Researcher: A tyrosine on one of the target's helices sits amid the site, with a phenylalanine one turn away. The protein is a nucleotidyltransferase from the Bacteroidota/Chlorobiota group, and the binder is a nanobody.

Target: MDKKYALNIAKRFSAEIKNIISAENVILFGSYAKGNYHKWSDIDIAIIVKNSNFDYFDIYKKLGAITLKLDTRIEPIIMDRTKDYSGFIESIKKEGIVIRS

Starting nanobody: QVQLVESGGGLVQAGGSLTLSCVASGRTFSFNAMGWFRQAPGKEREFVAAIRLVDGRTNYADSVKGRFTISRDDAKNTVYLQMNSLKPEETAVYYCAAGGYPRFKETGEGADYWGQGTQVTVSS

The two are predicted to dock like this:
Amino acid sequence: MDKKYALNIAKRFSAEIKNIISAENVILFGSYAKGNYHKWSDIDIAIIVKNSNFDYFDIYKKLGAITLKLDTRIEPIIMDRTKDYSGFIESIKKEGIVIRS
Amino acid sequence: QVQLVESGGGLVQAGGSLTLSCVASGRTFSFNAMGWFRQAPGKEREFVAAIRLVDGRTNYADSVKGRFTISRDDAKNTVYLQMNSLKPEETAVYYCAAGGYPRFKETGEGADYWGQGTQVTVSS
Repeated sequence: MDKKYALNIAKRFSAEIKNIISAENVILFGSYAKGNYHKWSDIDIAIIVKNSNFDYFDIYKKLGAITLKLDTRIEPIIMDRTKDYSGFIESIKKEGIVIRS
Repeated sequence: QVQLVESGGGLVQAGGSLTLSCVASGRTFSFNAMGWFRQAPGKEREFVAAIRLVDGRTNYADSVKGRFTISRDDAKNTVYLQMNSLKPEETAVYYCAAGGYPRFKETGEGADYWGQGTQVTVSS
């Protein structure tokens, strides 16, 4: 329920996804990274990938199984680093906590 | 580039049903939710329904709750909108959209990708 818990969950999530997706970076962002979270805040985790030759629906289904196991407040988003619309990836890199680089 | 392609629009009598489909294709998606918006002539685009890709959790506009159902087919990269008990007021162009949850809601905030739209006409 606090930042330390969210960081621990993000680390466990990062470890669990190794067999599902080849992430370049895993970054905790959003309210838990900024410190302005509340009890019901999502645990926002960015999964930065170098390429996207995978089935998005299948990958999110597999990620969902992991969130059910760990914490259903986890909100993963897969981002291709070659597509940074609205500067979202740059914002996450500035304000987030890198879990895996 | 992501492409969202809607289908299933058409003409239906009031009280009738219609199913919309949206197929997502392309290399990669920087989004974690998909959904539907609609725009009637002379009105602002409004949120209809959304589904989280990670766990299938759904959200609906109050005006369609209980009558519309959003769902997905994981094997086909497709999201569906089942519309029952349609009213003439629901005549609009329906757009498939994709974006970041939880900002994927009422006014199109958080939606980064849009389909071309499919016309739904509900006759009296």

How do they meet?

Modeller: The structures and binding outcomes here are all predictions, untested by experiment. Numbering runs sequentially along each chain, without an antibody scheme. That tyrosine, target Tyr60, lies against the nanobody's CDR1 and CDR2. CDR1 also reaches target Ser52 and Tyr56, while CDR2 meets target Phe57 and Glu75.

Researcher: The first mutant combines p.Arg27His and p.Phe29Gly in the nanobody's CDR1. What happens?

Modeller: The pair is predicted to strengthen binding greatly and becomes the working design. Arg27 has a backbone hydrogen bond to target Ser52, whereas His27 only grazes Ser52 and Asn53. Gly29 gives up the ring's packing on target Tyr56 but keeps the backbone bond to it. Glycine may let the loop settle more comfortably, though neither mutation can be credited alone.

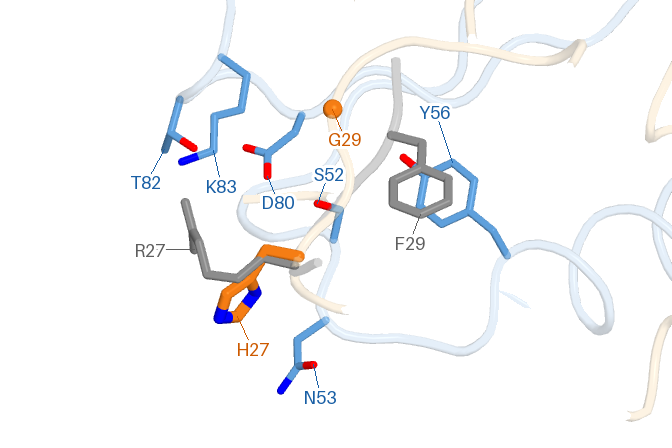
The sites of p.Arg27His and p.Phe29Gly near target Ser52, Asn53 and Tyr56, with old side chains gray, new ones orange and target residues blue. Here and below, any dashes link polar atoms that lie close in one sampled model; the text follows the consensus of the predictions, so the two can differ.

Researcher: What about p.Arg52Met, in CDR2?

Modeller: It is expected to hurt. Arg52 forms a salt bridge with target Glu75. Methionine still lies against that glutamate but offers no opposite charge, which probably explains the loss.

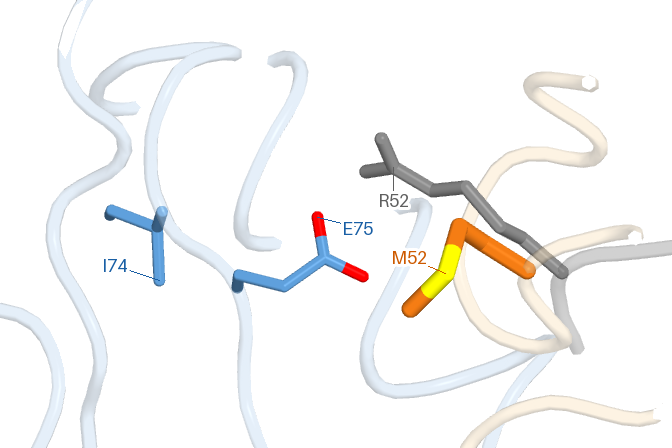
The p.Arg52Met site with target Ile74 and Glu75.

Researcher: And p.Phe31Pro, in CDR1?

Modeller: That is predicted to be strongly deleterious. Phe31 rests against target Tyr56 and hydrogen-bonds to Tyr60 through its backbone. The mutant has no reliable placement on the target, so I can only infer that removing the aromatic ring and constraining the backbone upsets the loop.

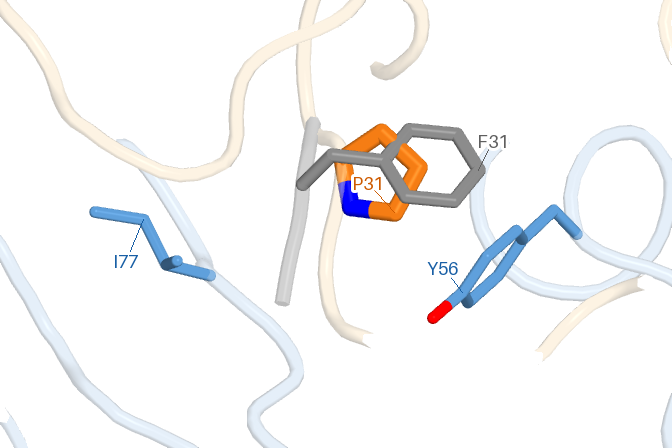
The p.Phe31Pro site beside target Tyr56 and Ile77.

Researcher: How does p.Leu53Ile fare in CDR2?

Modeller: It is predicted to destabilize the complex severely. Leu53 lies against target Phe57 and Tyr60, while with isoleucine no convincing binding arrangement emerges. Both are equally hydrophobic, so shape probably matters: isoleucine branches closer to the backbone.

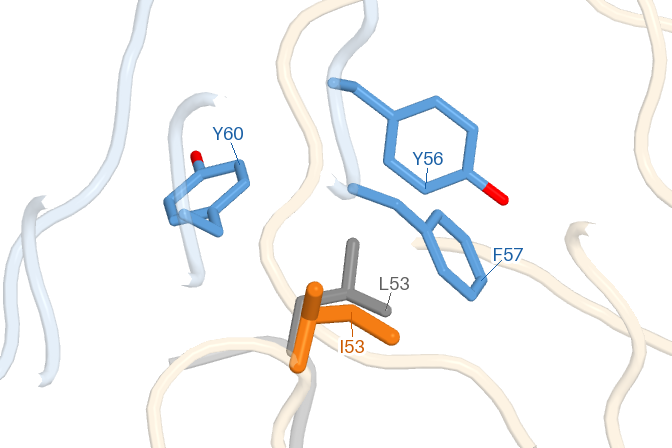
The p.Leu53Ile site with target Tyr56, Phe57 and Tyr60.

Researcher: What does p.Arg52Pro do?

Modeller: It is predicted to weaken binding. The salt bridge to target Glu75 disappears, and proline makes no lasting contact. As with methionine, the missing positive charge is a likely cause.

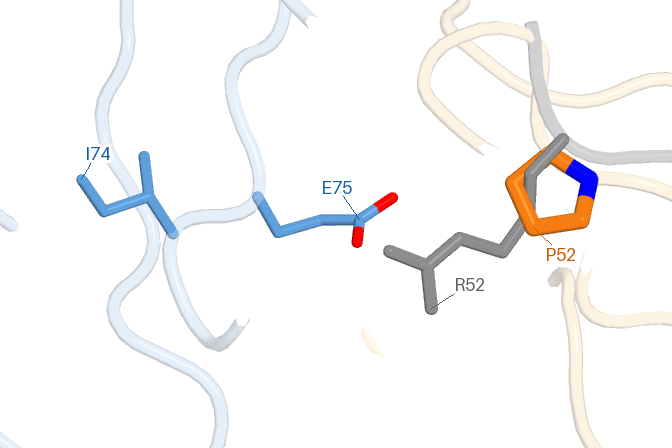
The p.Arg52Pro site near target Ile74 and Glu75.

Researcher: And p.Asn32Gly, in CDR1?

Modeller: This is expected to hurt badly. Asn32 nestles against target Tyr60 and Ile77 while hydrogen-bonding to Glu75 and the backbone of Pro76. Glycine has no side chain for either job, which may be why the mutant cannot be placed with confidence.

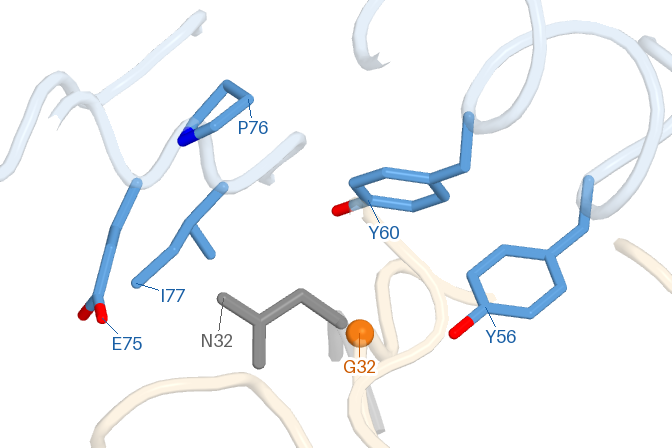
The p.Asn32Gly site among target Tyr60, Glu75, Pro76 and Ile77.

Researcher: What comes of p.Leu53Phe?

Modeller: Binding is predicted to weaken sharply. Phenylalanine still meets target Phe57 and Tyr60, but the nanobody's framework residues Asp74 and Val79 lose touch with Phe57, and Thr28 loses a hydrogen bond to target Tyr56. The larger ring may displace its neighbours, and a new salt bridge from Arg52 to target Asp42 does not compensate.

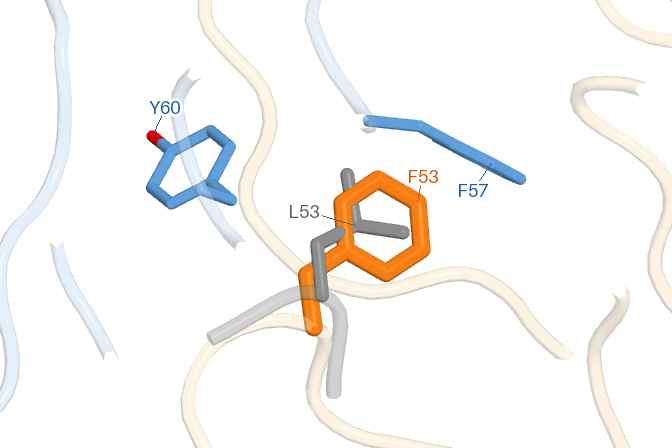
The p.Leu53Phe site with target Phe57 and Tyr60.

Researcher: What if p.Asn32Lys and p.Leu53Ile come together?

Modeller: The combination is predicted to be highly deleterious. No dependable model of the complex remains to preserve Asn32's hydrogen bonds or Leu53's aromatic contacts. Isoleucine alone has the same effect, so lysine's share is unknown.

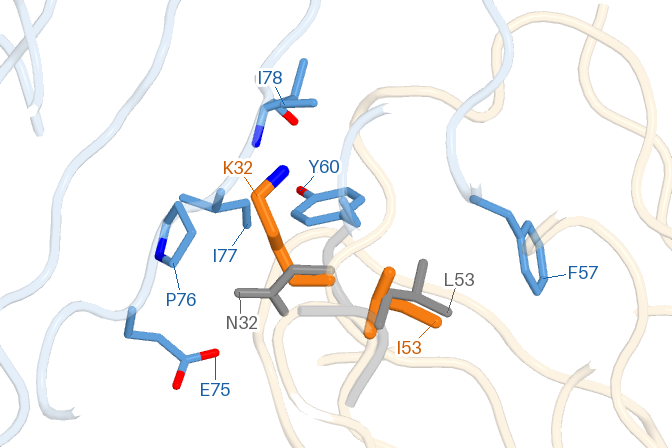
The p.Asn32Lys and p.Leu53Ile mutant laid onto the working design's pose, near target Phe57, Tyr60, Glu75 and Pro76.

Researcher: How about p.Thr28Asn, in CDR1?

Modeller: It is expected to help, and it joins the working design. Thr28 hydrogen-bonds to target Ser52 and Tyr56. Asn28 keeps only the bond from its backbone to Ser52 and now leans on target Lys83. Elsewhere, His27 gains a hydrogen bond to target Asn53, Arg57 gains one to the backbone of target Thr72, and Arg52 pairs with target Asp42. The benefit may come from this wider adjustment.

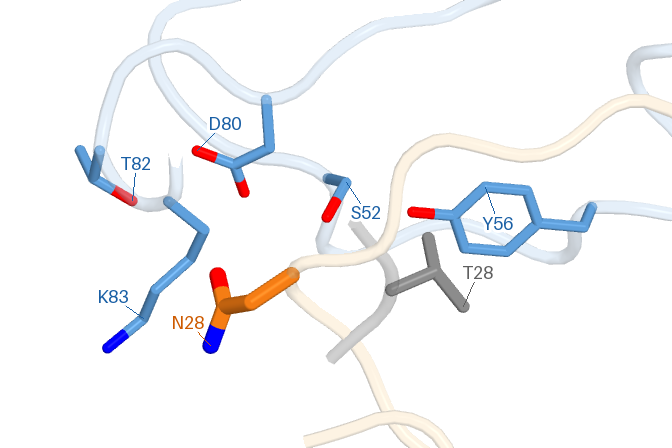
The p.Thr28Asn site with target Ser52, Tyr56, Asp80 and Lys83.

Researcher: And p.Leu53Ala with p.Tyr101Phe, in CDR2 and CDR3?

Modeller: Together they are predicted to destabilize the complex greatly. Ala53 touches target Tyr56 and Tyr60 but lacks leucine's contact with Phe57. Residue 101, without its hydroxyl, shifts from the target's Phe29 and Gly30 to its Glu75. Asn28 also loses its bond to target Ser52. Either mutation could be responsible.

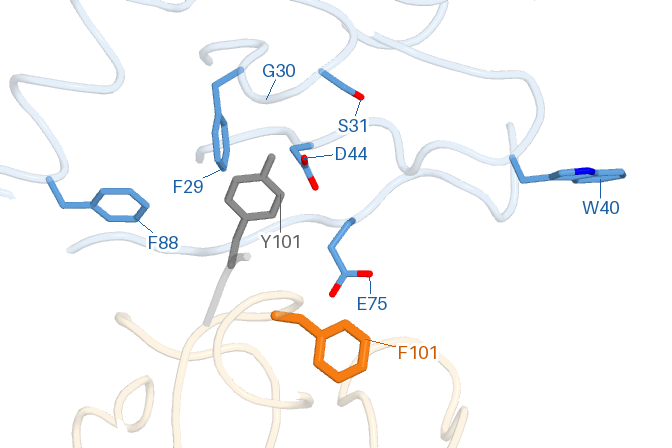
The p.Tyr101Phe site near target Phe29, Gly30 and Glu75.

Researcher: What is the outlook for p.Asn28Asp?

Modeller: It is predicted to be deleterious. Aspartate stays against target Lys83 without forming a salt bridge. The backbone bond to target Ser52 goes, as does His27's bond to target Asn53. Repulsion from nearby target Asp80 may contribute.

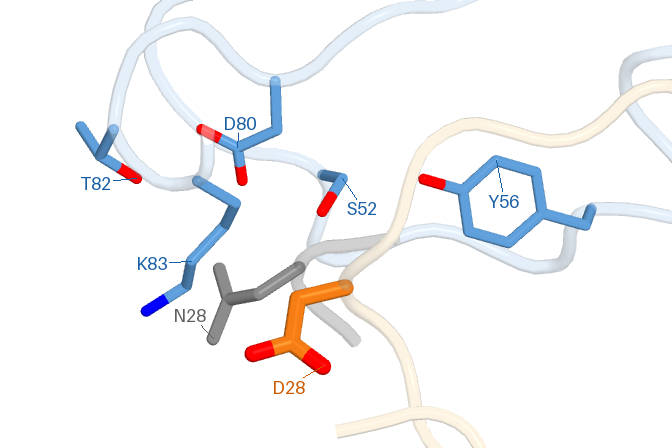
The p.Asn28Asp site with target Ser52, Asp80 and Lys83.

Researcher: And p.Gly29Tyr?

Modeller: It is expected to hurt considerably. Gly29's backbone bond to target Tyr56 is lost, and tyrosine merely brushes target Ser52. His27 also lets go of target Asn53, and Arg52 of target Asp42. The loop seems to accommodate a ring poorly here.

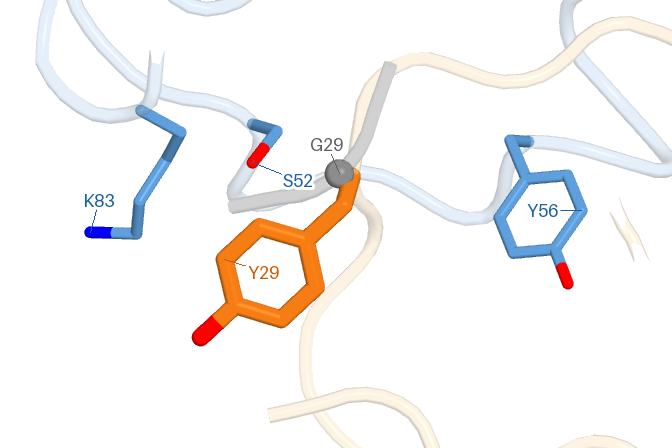
The p.Gly29Tyr site near target Ser52, Tyr56 and Lys83.

Researcher: What does p.Val54Trp do in CDR2?

Modeller: It is predicted to stabilize the complex and is kept in the working design. Valine touches target Leu63 and Pro76. Tryptophan spreads across target Tyr60, Gly64, Glu75 and Pro76, and hydrogen-bonds to the backbone of Ile74. Its broad ring and NH donor appear to suit this surface between helix and strand, outweighing the nanobody's lost links to target Asp42 and Thr72.

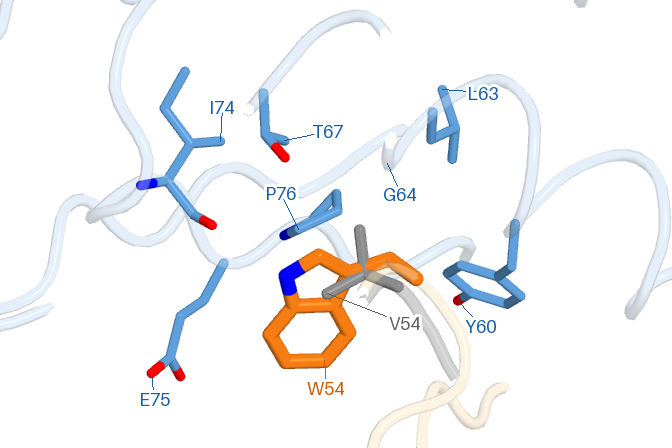
The p.Val54Trp site among target Tyr60, Gly64, Ile74, Glu75 and Pro76.

Researcher: What about p.Asn28Thr with p.Gly29Phe?

Modeller: Restoring those starting residues is predicted to weaken binding substantially. Asn28 and Gly29 both bond to target Ser52 through their backbones, and Gly29 also to Tyr56. Thr28 only skims target Ser52 and Lys83, while Phe29 simply rests on Tyr56. Ser30 loses its hold on target Met79 and Asp80. This fits a preference for glycine at 29, though the two effects are not separated.

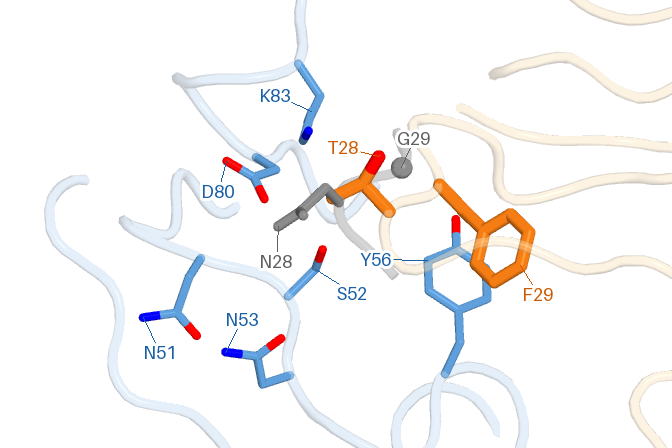
The sites of p.Asn28Thr and p.Gly29Phe with target Ser52, Tyr56, Asp80 and Lys83.

Researcher: And p.Pro102Arg, in CDR3?

Modeller: It is predicted to be markedly deleterious. Pro102 has no consistent target contact, while arginine gains a salt bridge to target Asp44. The contacts do not explain the result; perhaps proline maintains the loop's shape.

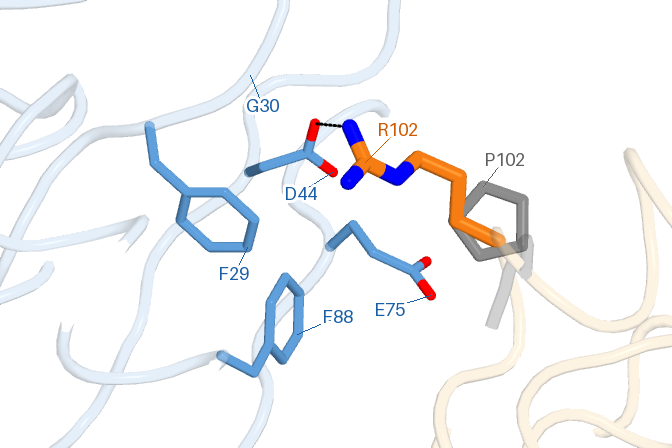
The p.Pro102Arg site near target Phe29, Asp44 and Glu75.

Researcher: How does p.Trp54Leu compare?

Modeller: A large weakening of binding is predicted. Leucine touches target Leu63, Gly64, Thr67 and Pro76, but gives up tryptophan's contacts with Tyr60 and Glu75 and cannot donate the hydrogen bond to Ile74. Hydrophobicity alone seems insufficient.

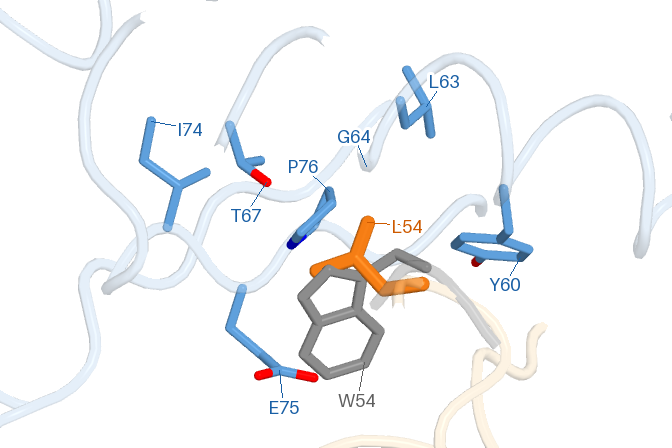
The p.Trp54Leu site with target Tyr60, Leu63, Thr67, Ile74 and Pro76.

Researcher: And p.Asn32Pro?

Modeller: That is expected to hurt a great deal. Proline still touches target Tyr60 but loses the contact with Ile77 and the hydrogen bond to Pro76's backbone. Nearby, Asn28 leaves target Asp80 and Lys83, and Ser30 switches its bond from target Asp80 to Ile78. Asparagine's amide probably helps anchor the loop.

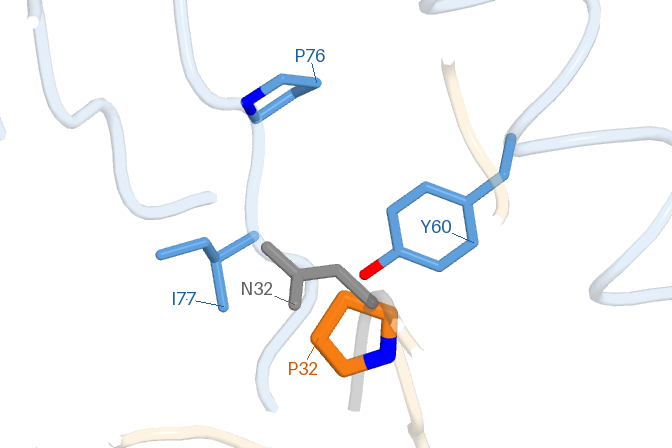
The p.Asn32Pro site beside target Tyr60, Pro76 and Ile77.

Researcher: What happens with p.Trp54Ile?

Modeller: It is predicted to destabilize the complex. Like leucine, isoleucine meets target Leu63, Gly64, Thr67 and Pro76, losing Tyr60, Glu75 and the bond to Ile74. The penalty is smaller than leucine's, a difference these contacts leave unexplained.

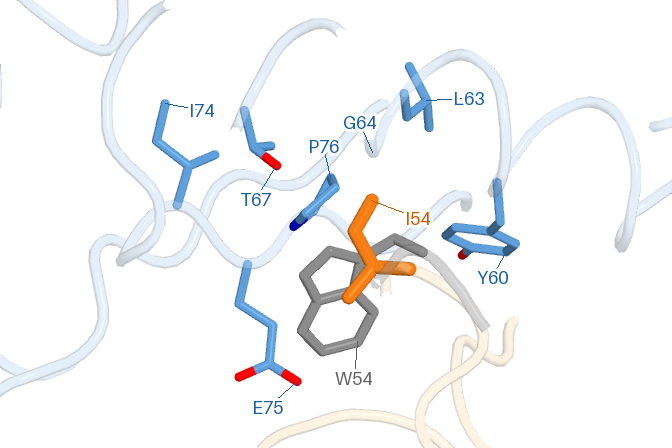
The p.Trp54Ile site with target Tyr60, Leu63, Thr67, Ile74 and Pro76.

Researcher: Which design comes out best overall?

Modeller: The one carrying p.Arg27His, p.Thr28Asn, p.Phe29Gly and p.Val54Trp. It is predicted to bind far more strongly than the starting nanobody, with a confidently modelled interface.

Final nanobody: QVQLVESGGGLVQAGGSLTLSCVASGHNGSFNAMGWFRQAPGKEREFVAAIRLWDGRTNYADSVKGRFTISRDDAKNTVYLQMNSLKPEETAVYYCAAGGYPRFKETGEGADYWGQGTQVTVSS

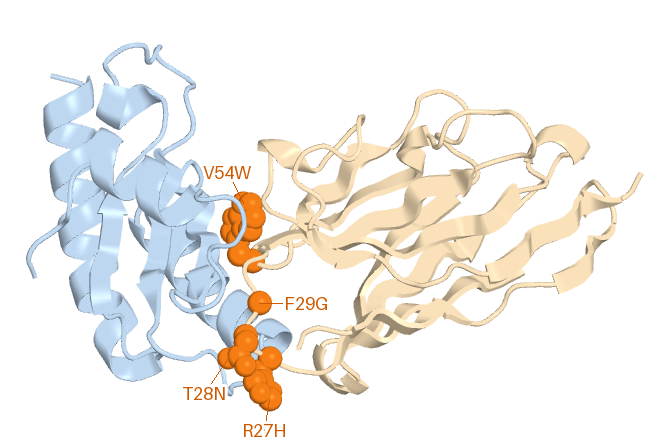
The whole final complex, with the target pale blue, the nanobody pale orange and side chains that differ from the start as orange spheres.

Researcher: So what does this target want from a binder?

Modeller: The predictions favor closely fitted cover for the target's Tyr56, Phe57 and Tyr60. The nanobody supplies Phe31 against Tyr56, Leu53 against Phe57 and Tyr60, and Met34 and framework residues around Phe57. Along the target's strand, they favor Trp54, a broad ring that donates a hydrogen bond to Ile74; Asn32, a small amide that bonds to Pro76; and Arg52, a positive partner for Glu75. In CDR1, neutral Asn28 and flexible Gly29 are preferred, with backbones that reach target Ser52 and Tyr56. His27 accompanies them, though its own contribution is not isolated.

The predictions argue against rings at nanobody position 29, aspartate at 28, proline at 31, glycine or proline at 32, losing the charge at 52, reshaping Leu53 and aliphatic replacements for Trp54. They also favor keeping Pro102 over an arginine, even though arginine adds a salt bridge.